A nanobody against an Acidobacteriota BON domain-containing protein

The nanobody covered a surface of helices, loops and a short strand on a BON domain-containing protein from an Acidobacteriota bacterium. All structures and binding effects described here were computed, not measured.

Target sequence: MEAEILSDGRVVLQGEVVRPTTSDDAENRVRRIESVSGVVNEIKVLSLSPRDSELRIALYRAIYDWNSPLFRYAMRAMPPIHIIVENGRVTLKGAVATQLESQLASNAANHVSGIFEVRNELRVDN

Starting nanobody: QVQLQESGGGLVQAGGSLRLSCTYSGQNMEEHVFGWFRQAPGKERETVATINLLGDPTQYADAVKGRFTISRDNAKDTVYLEMNSLKPEDTAVYYCASLLPWLGLEDEWNWGQGTQVTVSS

This is the structural model for those sequences.
């Protein structure tokens, strides 16, 4: 979950989930905080269509290829590169250590069959 | 929502072996990371082993390396923990858990109910 606190005390929630209840629960938790004056919920609920699911698995395999420097990230329970797929459009979110790693992730994603667009939103944490 | 059921726990003598199974009843098992965790009485829950969606084990606790093996069979919607050379300190409730690794707001493990493993000396 990403949250931004506005100057008037509202909190903007952003992110992607697969369950509407996850979005509702996040909003309710934040709304219960006494100093919060309101919640703007911009969380997007994604469809787990079989087609998008197949693309996510293909992207995971391409990005975290064992011949790639990025493979070390796949050895975590929770890899830092988040792969968001919607109708053949890919957004890469999260953080990597170097700009080279960010470029490698984009390049790998662009070579996956069935991908129409790759949007690189990775942050570089040096 | 209960989507994970553990089985295969029980009483076993030290040096013995046991295979735990975890049946996943949700959608899209193939996109999930899975893990086995354990909690002994009076202790915090600890990671035993994790496995990524490609079937590669990603973590093992130091205390279980070389003795325990995590695996998954997506066709059977099942995750396994093969436990060999069991020791009394392996006694705990063992939990299976699942995670979607690419959605930040759903970065919480979804837990099963647990199965007791007791290793007698």

In the starting model, CDR1 and CDR2 lay along the target helix from Ser53 to Arg61, while CDR3 reached the target loop around Val17 and Val18. All three CDRs met the target stretch from Met75 to Met78. Each round edited the best design so far, called the parent.

Round 1 paired L54A with E106G and was predicted to weaken binding greatly. In the parent, Leu54 rested against target Tyr60 and Arg61, while Glu106 hydrogen-bonded to target Thr22 and the backbone of Val18 and Arg19. The variant could not be placed reliably. Shortening both side chains probably removed support at separate patches, though their shares of the loss were unknown.

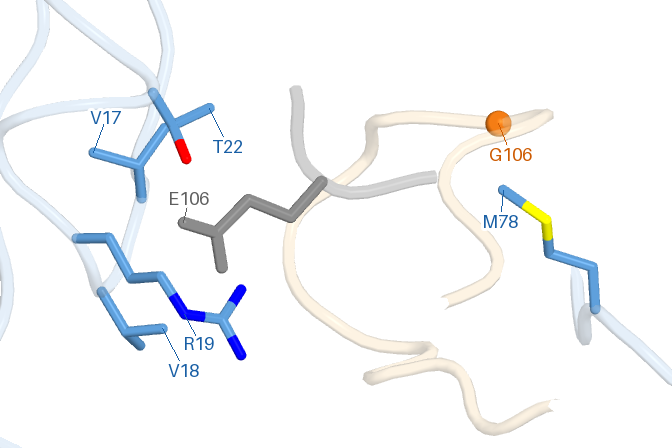
E106G, with the variant laid onto the parent's pose, shows the old side chain in gray, the new residue in orange and target Val18, Arg19 and Thr22 in blue. Here and below, any dashes link polar atoms that lie close in one sampled model; only those that persist from model to model count as bonds in the text.

Round 2 combined V33N, P57V, L99V and L103Y, and the modelled interface improved. Binder Asn33 turned a nonpolar contact with target Ala77 into a hydrogen bond to its backbone. Val57 settled against target Phe71 and Met75, where proline had only grazed the methionine, and Val99 met target Ala77 as well as Met78. Tyr103, however, gave up leucine's contact with target Glu16 through Val18. Elsewhere, binder Asn52 and Pro101 engaged target Tyr60, while binder Thr50 and Thr58 lost contacts. No single edit could be credited, and all four entered the new parent.

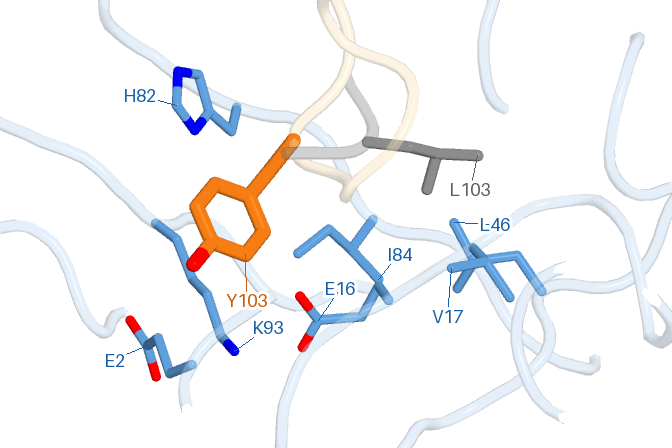
L103Y is shown with target Glu16, Val17, Leu46 and His82.

Round 3 made L105P and E106D, leaving predicted binding about the same. Pro105 lost leucine's contacts with target Met1 and Val17. The shorter Asp106 kept neither glutamate's hydrogen bonds nor its salt bridge to target Arg19. The contacts did not explain why these losses were tolerated, and the parent was kept.

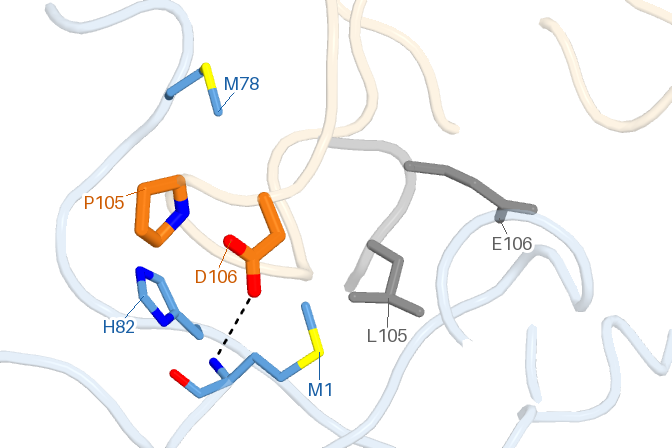
L105P and E106D are shown with target Met1, Met78 and His82, with the parent laid onto the new pose.

Round 4 tried L53S, Y103L, L105S and E106D, giving a far poorer predicted binder. The parent's Leu53 had lain against target Ile57 and Tyr60, and its Leu105 against target Met1 and Val17. Small, polar serines would cover such hydrophobic patches poorly, but with four edits and no dependable pose, that remained an inference. None was retained.

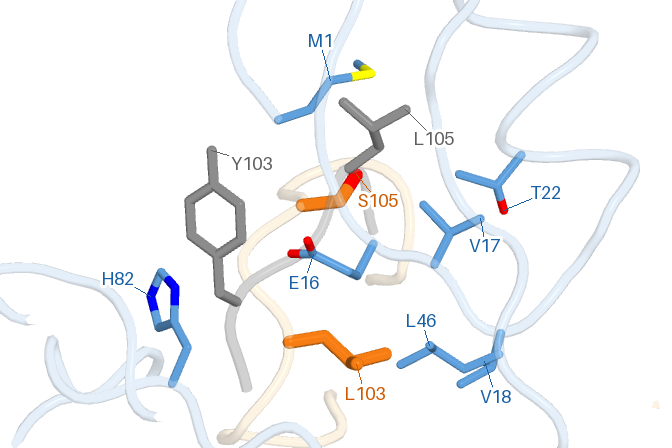
Y103L and L105S are shown with target Met1, Glu16, Val17 and Val18.

Round 5 introduced L53F and Y103F and was predicted to diminish binding sharply. No trustworthy pose emerged. Because binder Tyr103 had only brushed target Leu46 and His82, a bulky ring fitting poorly in place of Leu53 beside target Tyr60 was a plausible cause, although it was not tested alone. The parent stayed.

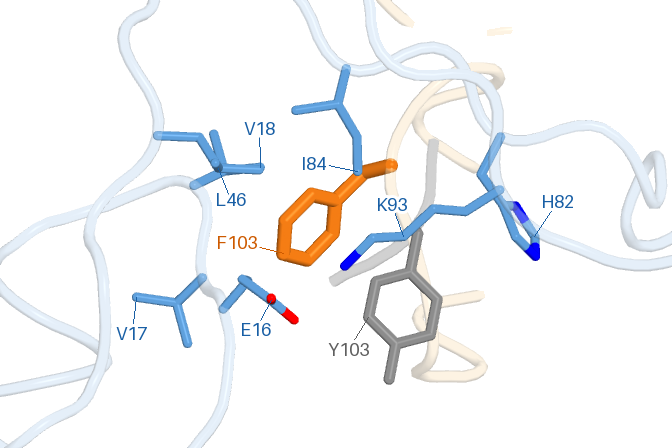
Y103F is shown among target Glu16, Val17, Leu46 and His82.

Round 6 brought together D56N and Y103L and was predicted to strengthen binding. The restored Leu103 again lay along target Glu16, Val17 and Val18, a plausible match of aliphatic side chains. Binder Trp102 gained target Leu48 but left Tyr60, binder Val99 left target Ala77, and binder Glu108 formed a salt bridge with target Arg19. Position 56 made no lasting contact in either form, though removing its charge could also have mattered. Both edits were carried forward.

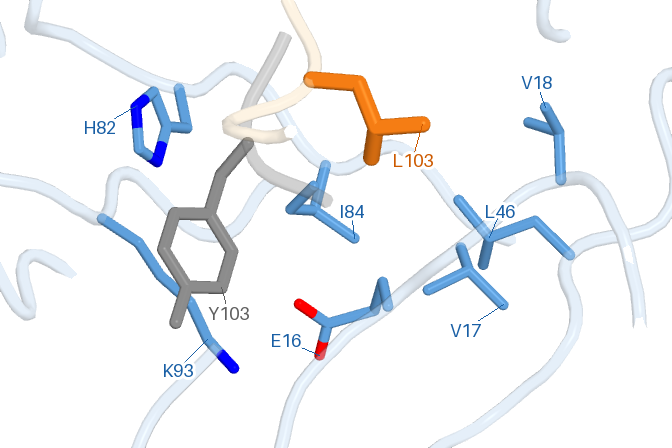
Y103L is shown beside target Glu16, Val17 and Val18.

Round 7 made E31Q alone, and the modelled interface deteriorated. Glutamine still touched target Ser53 and Ile57, but could not keep glutamate's salt bridge with target Arg56. Binder Trp102 also lost target Leu48. Since glutamine and glutamate are nearly the same size, the negative charge was probably what mattered. Glu31 stayed.

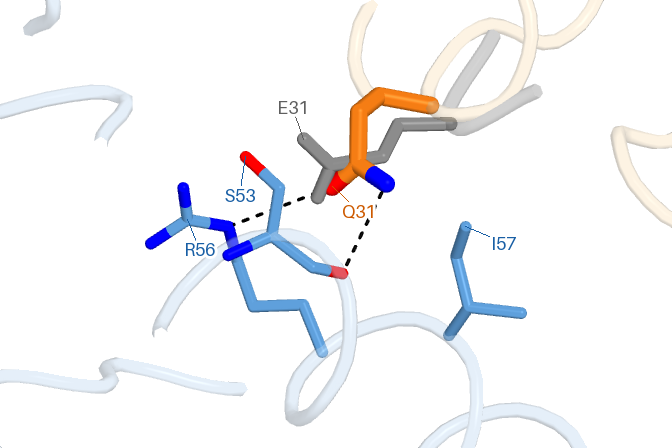
E31Q is shown with target Ser53, Arg56 and Ile57.

Round 8 combined L53R, V57K, L103G and G104D and produced a much poorer predicted binder. Its position on the target was uncertain. Charges replaced hydrophobic side chains that had met target Tyr60, Phe71 and Met75, and glycine removed the leucine beside target Val17. Any of these changes, or the added aspartate, might have contributed, and the set was dropped.

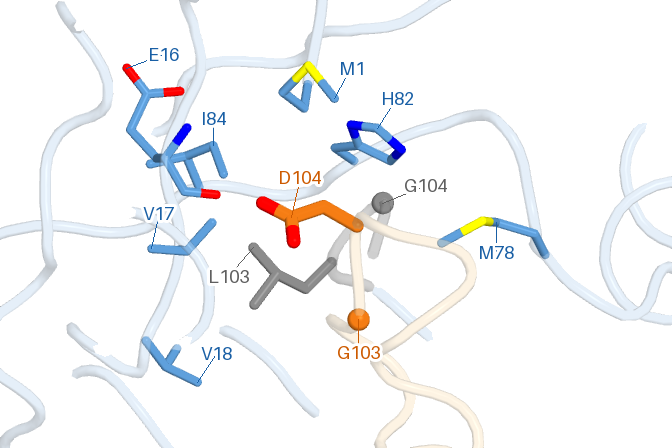
L103G and G104D are shown with target Glu16, Val17, Val18, Met78 and His82.

Round 9 tested V57R, which was predicted to weaken binding. Arginine reached target Phe71 and Met75 just as valine had, so the contacts alone gave no explanation. A compact, nonpolar side chain probably suited this greasy patch better than a long, charged one, and Val57 was kept.

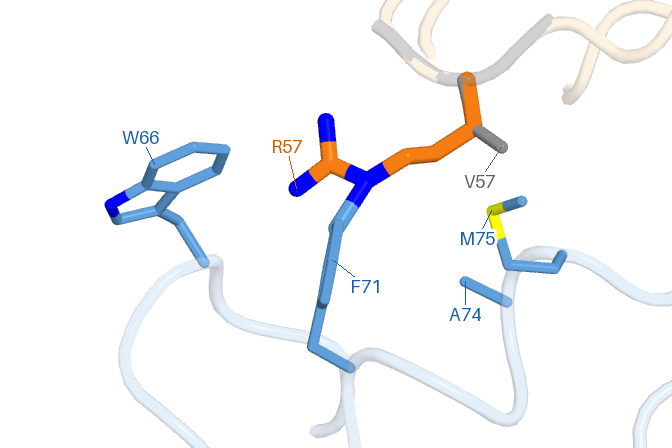
V57R is shown with target Trp66, Phe71, Ala74 and Met75.

Round 10 made E108A, and predicted binding was essentially unchanged. Alanine lost the salt bridge to target Arg19 and the hydrogen bond to target Thr22, while binder Leu103 slipped off target Val17. Those polar bonds may have added little in this arrangement, as often happens where water competes for them. The parent retained Glu108.

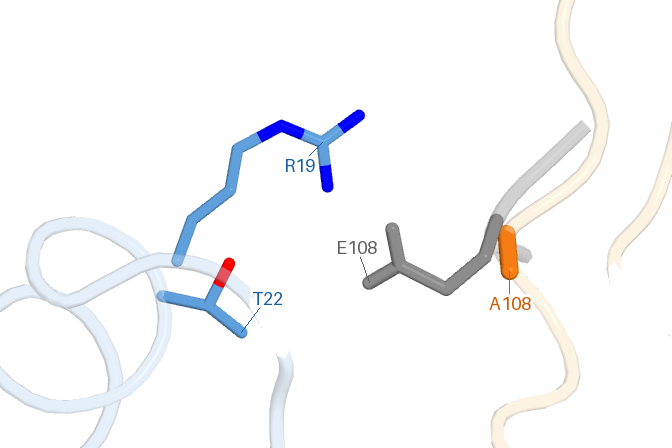
E108A is shown with target Arg19 and Thr22.

Round 11 made D107E and was predicted to boost binding. The longer side chain only skimmed target Met1, Arg19 and Thr22, much as aspartate had skimmed Arg19. Its neighbour Glu108, however, now lay against target Val17 and Val18 and hydrogen-bonded to the Val18 backbone, while binder Leu105 lost target Met1. The benefit therefore seemed indirect, perhaps a reseating of CDR3. This design became the parent.

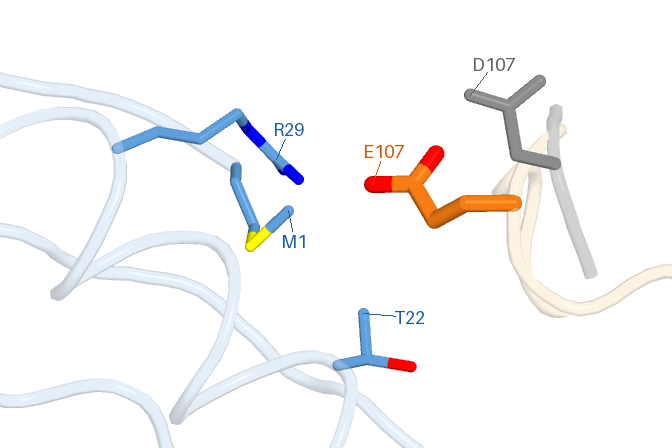
D107E is shown with target Met1, Thr22 and Arg29.

Round 12 combined L54F, V57I, L103V and N110D, and the modelled interface deteriorated severely. Phe54 added target Ile57, the binder's Ile57 added target Ala74, and Asp110 turned a hydrogen bond with target Arg19 into a salt bridge. But the shorter Val103 lost leucine's close fit against target Glu16 and Val17, and binder Asn52 lost its hydrogen bond to target Tyr60. These losses may have outweighed the gains. All four edits were discarded.

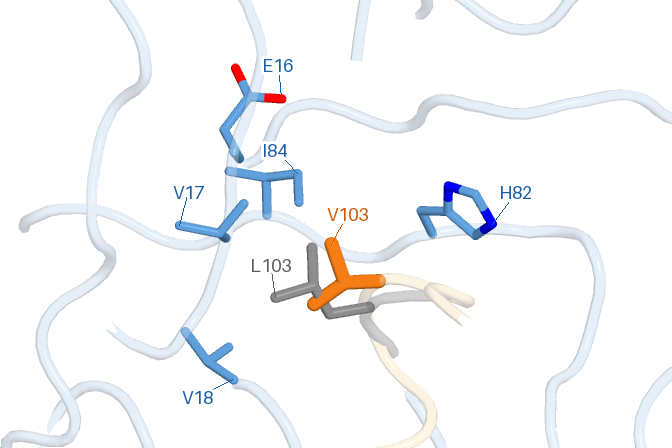
L103V is shown with target Glu16, Val17, Val18 and His82.

Round 13 paired G104L with W109F and was predicted to diminish binding greatly. Leu104 gained close contact and a backbone hydrogen bond with target His82, which glycine had scarcely reached. Phe109 kept target Met78 but lost tryptophan's contact with Ala77. Either the smaller ring or the loss of glycine's backbone freedom could have been responsible, and neither edit was kept.

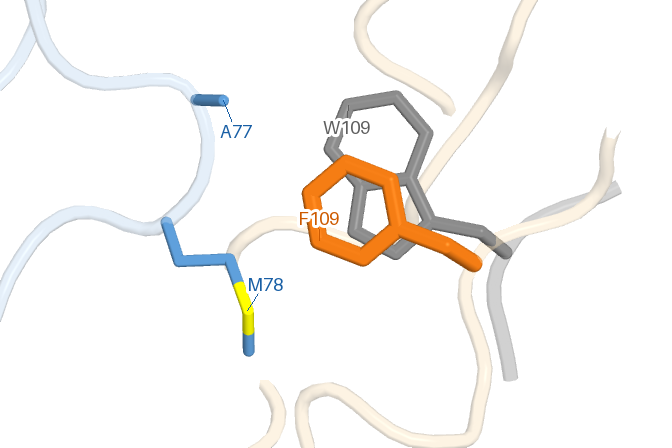
W109F is shown with target Ala77 and Met78.

Round 14 tried P101V and yielded a far poorer predicted binder. Valine kept proline's contact with target Tyr60 but lost target Pro79. Although binder Trp102 gained target Ile84, binder Glu108 lost the contacts with target Val17 and Val18 acquired in round 11. Proline's rigid ring probably helped shape CDR3, and it stayed.

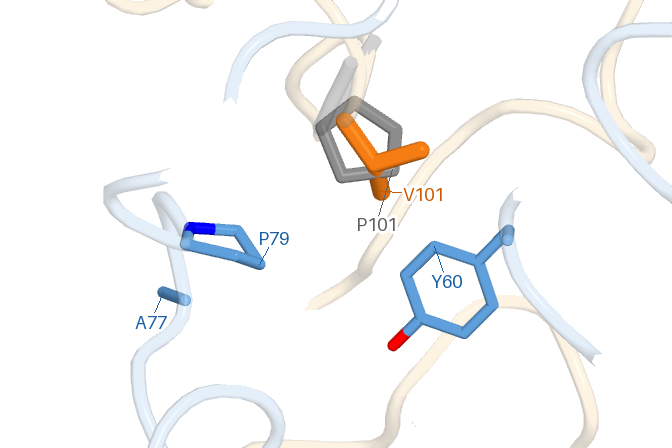
P101V is shown with target Tyr60, Ala77 and Pro79.

Round 15 made N33M, which was predicted to weaken binding. Methionine touched target Ala77 but could not donate asparagine's hydrogen bond to its backbone. Binder Gln59 traded packing against target Met75 for a hydrogen bond to its backbone, and binder Pro101 lost target Tyr60 and Pro79. The longer side chain may have disturbed the neighbouring loop, and Asn33 was retained.

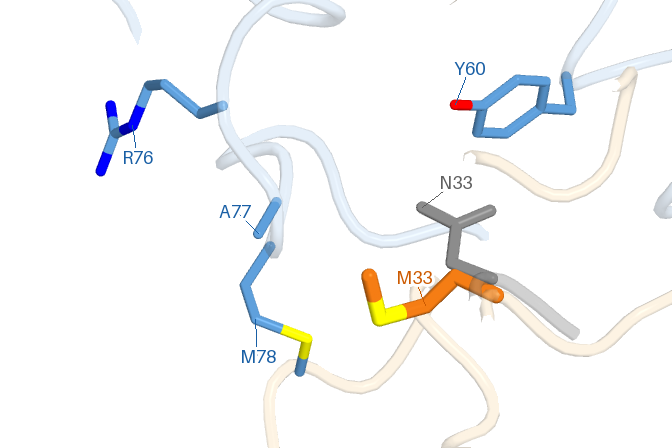
N33M is shown with target Tyr60, Arg76, Ala77 and Met78.

The best design overall came from round 11 and carried V33N, D56N, P57V, L99V and D107E. It was a far better predicted binder than the starting nanobody, with a confidently modelled interface.

Final nanobody: QVQLQESGGGLVQAGGSLRLSCTYSGQNMEEHNFGWFRQAPGKERETVATINLLGNVTQYADAVKGRFTISRDNAKDTVYLEMNSLKPEDTAVYYCASVLPWLGLEEEWNWGQGTQVTVSS

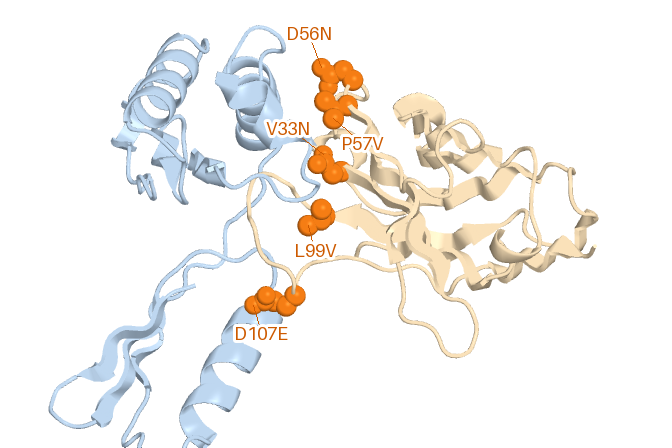
The whole final complex is shown with the target in pale blue, the binder in pale orange and side chains that differ from the start as orange spheres.

Along the target's helices, the predictions favored an acid at binder position 31 facing target Arg56 and a compact hydrophobic residue at 57 against target Phe71 and Met75. A short hydrogen-bond donor at 33 suited the backbone of target Ala77, and proline at 101 suited target Tyr60 and Pro79. Glutamate was preferred to aspartate at 107, apparently for how it positioned binder Glu108. Single edits supported each of these preferences.

With less certainty, combined edits favored leucines at binder positions 53 and 54 over target Tyr60, leucine at 103 along target Glu16 and Val17, glycine at 104, and tryptophan at 109 over target Ala77 and Met78. Binder Asn52 hydrogen-bonded to target Tyr60, and binder Trp102 lay against target Leu46, Leu48 and Arg56 while pairing backbones with Ile83, but neither was ever edited. The predictions argued against neutralizing position 31, putting charge on the hydrophobic patches or replacing the CDR3 proline, and added contacts alone did not make a better predicted binder.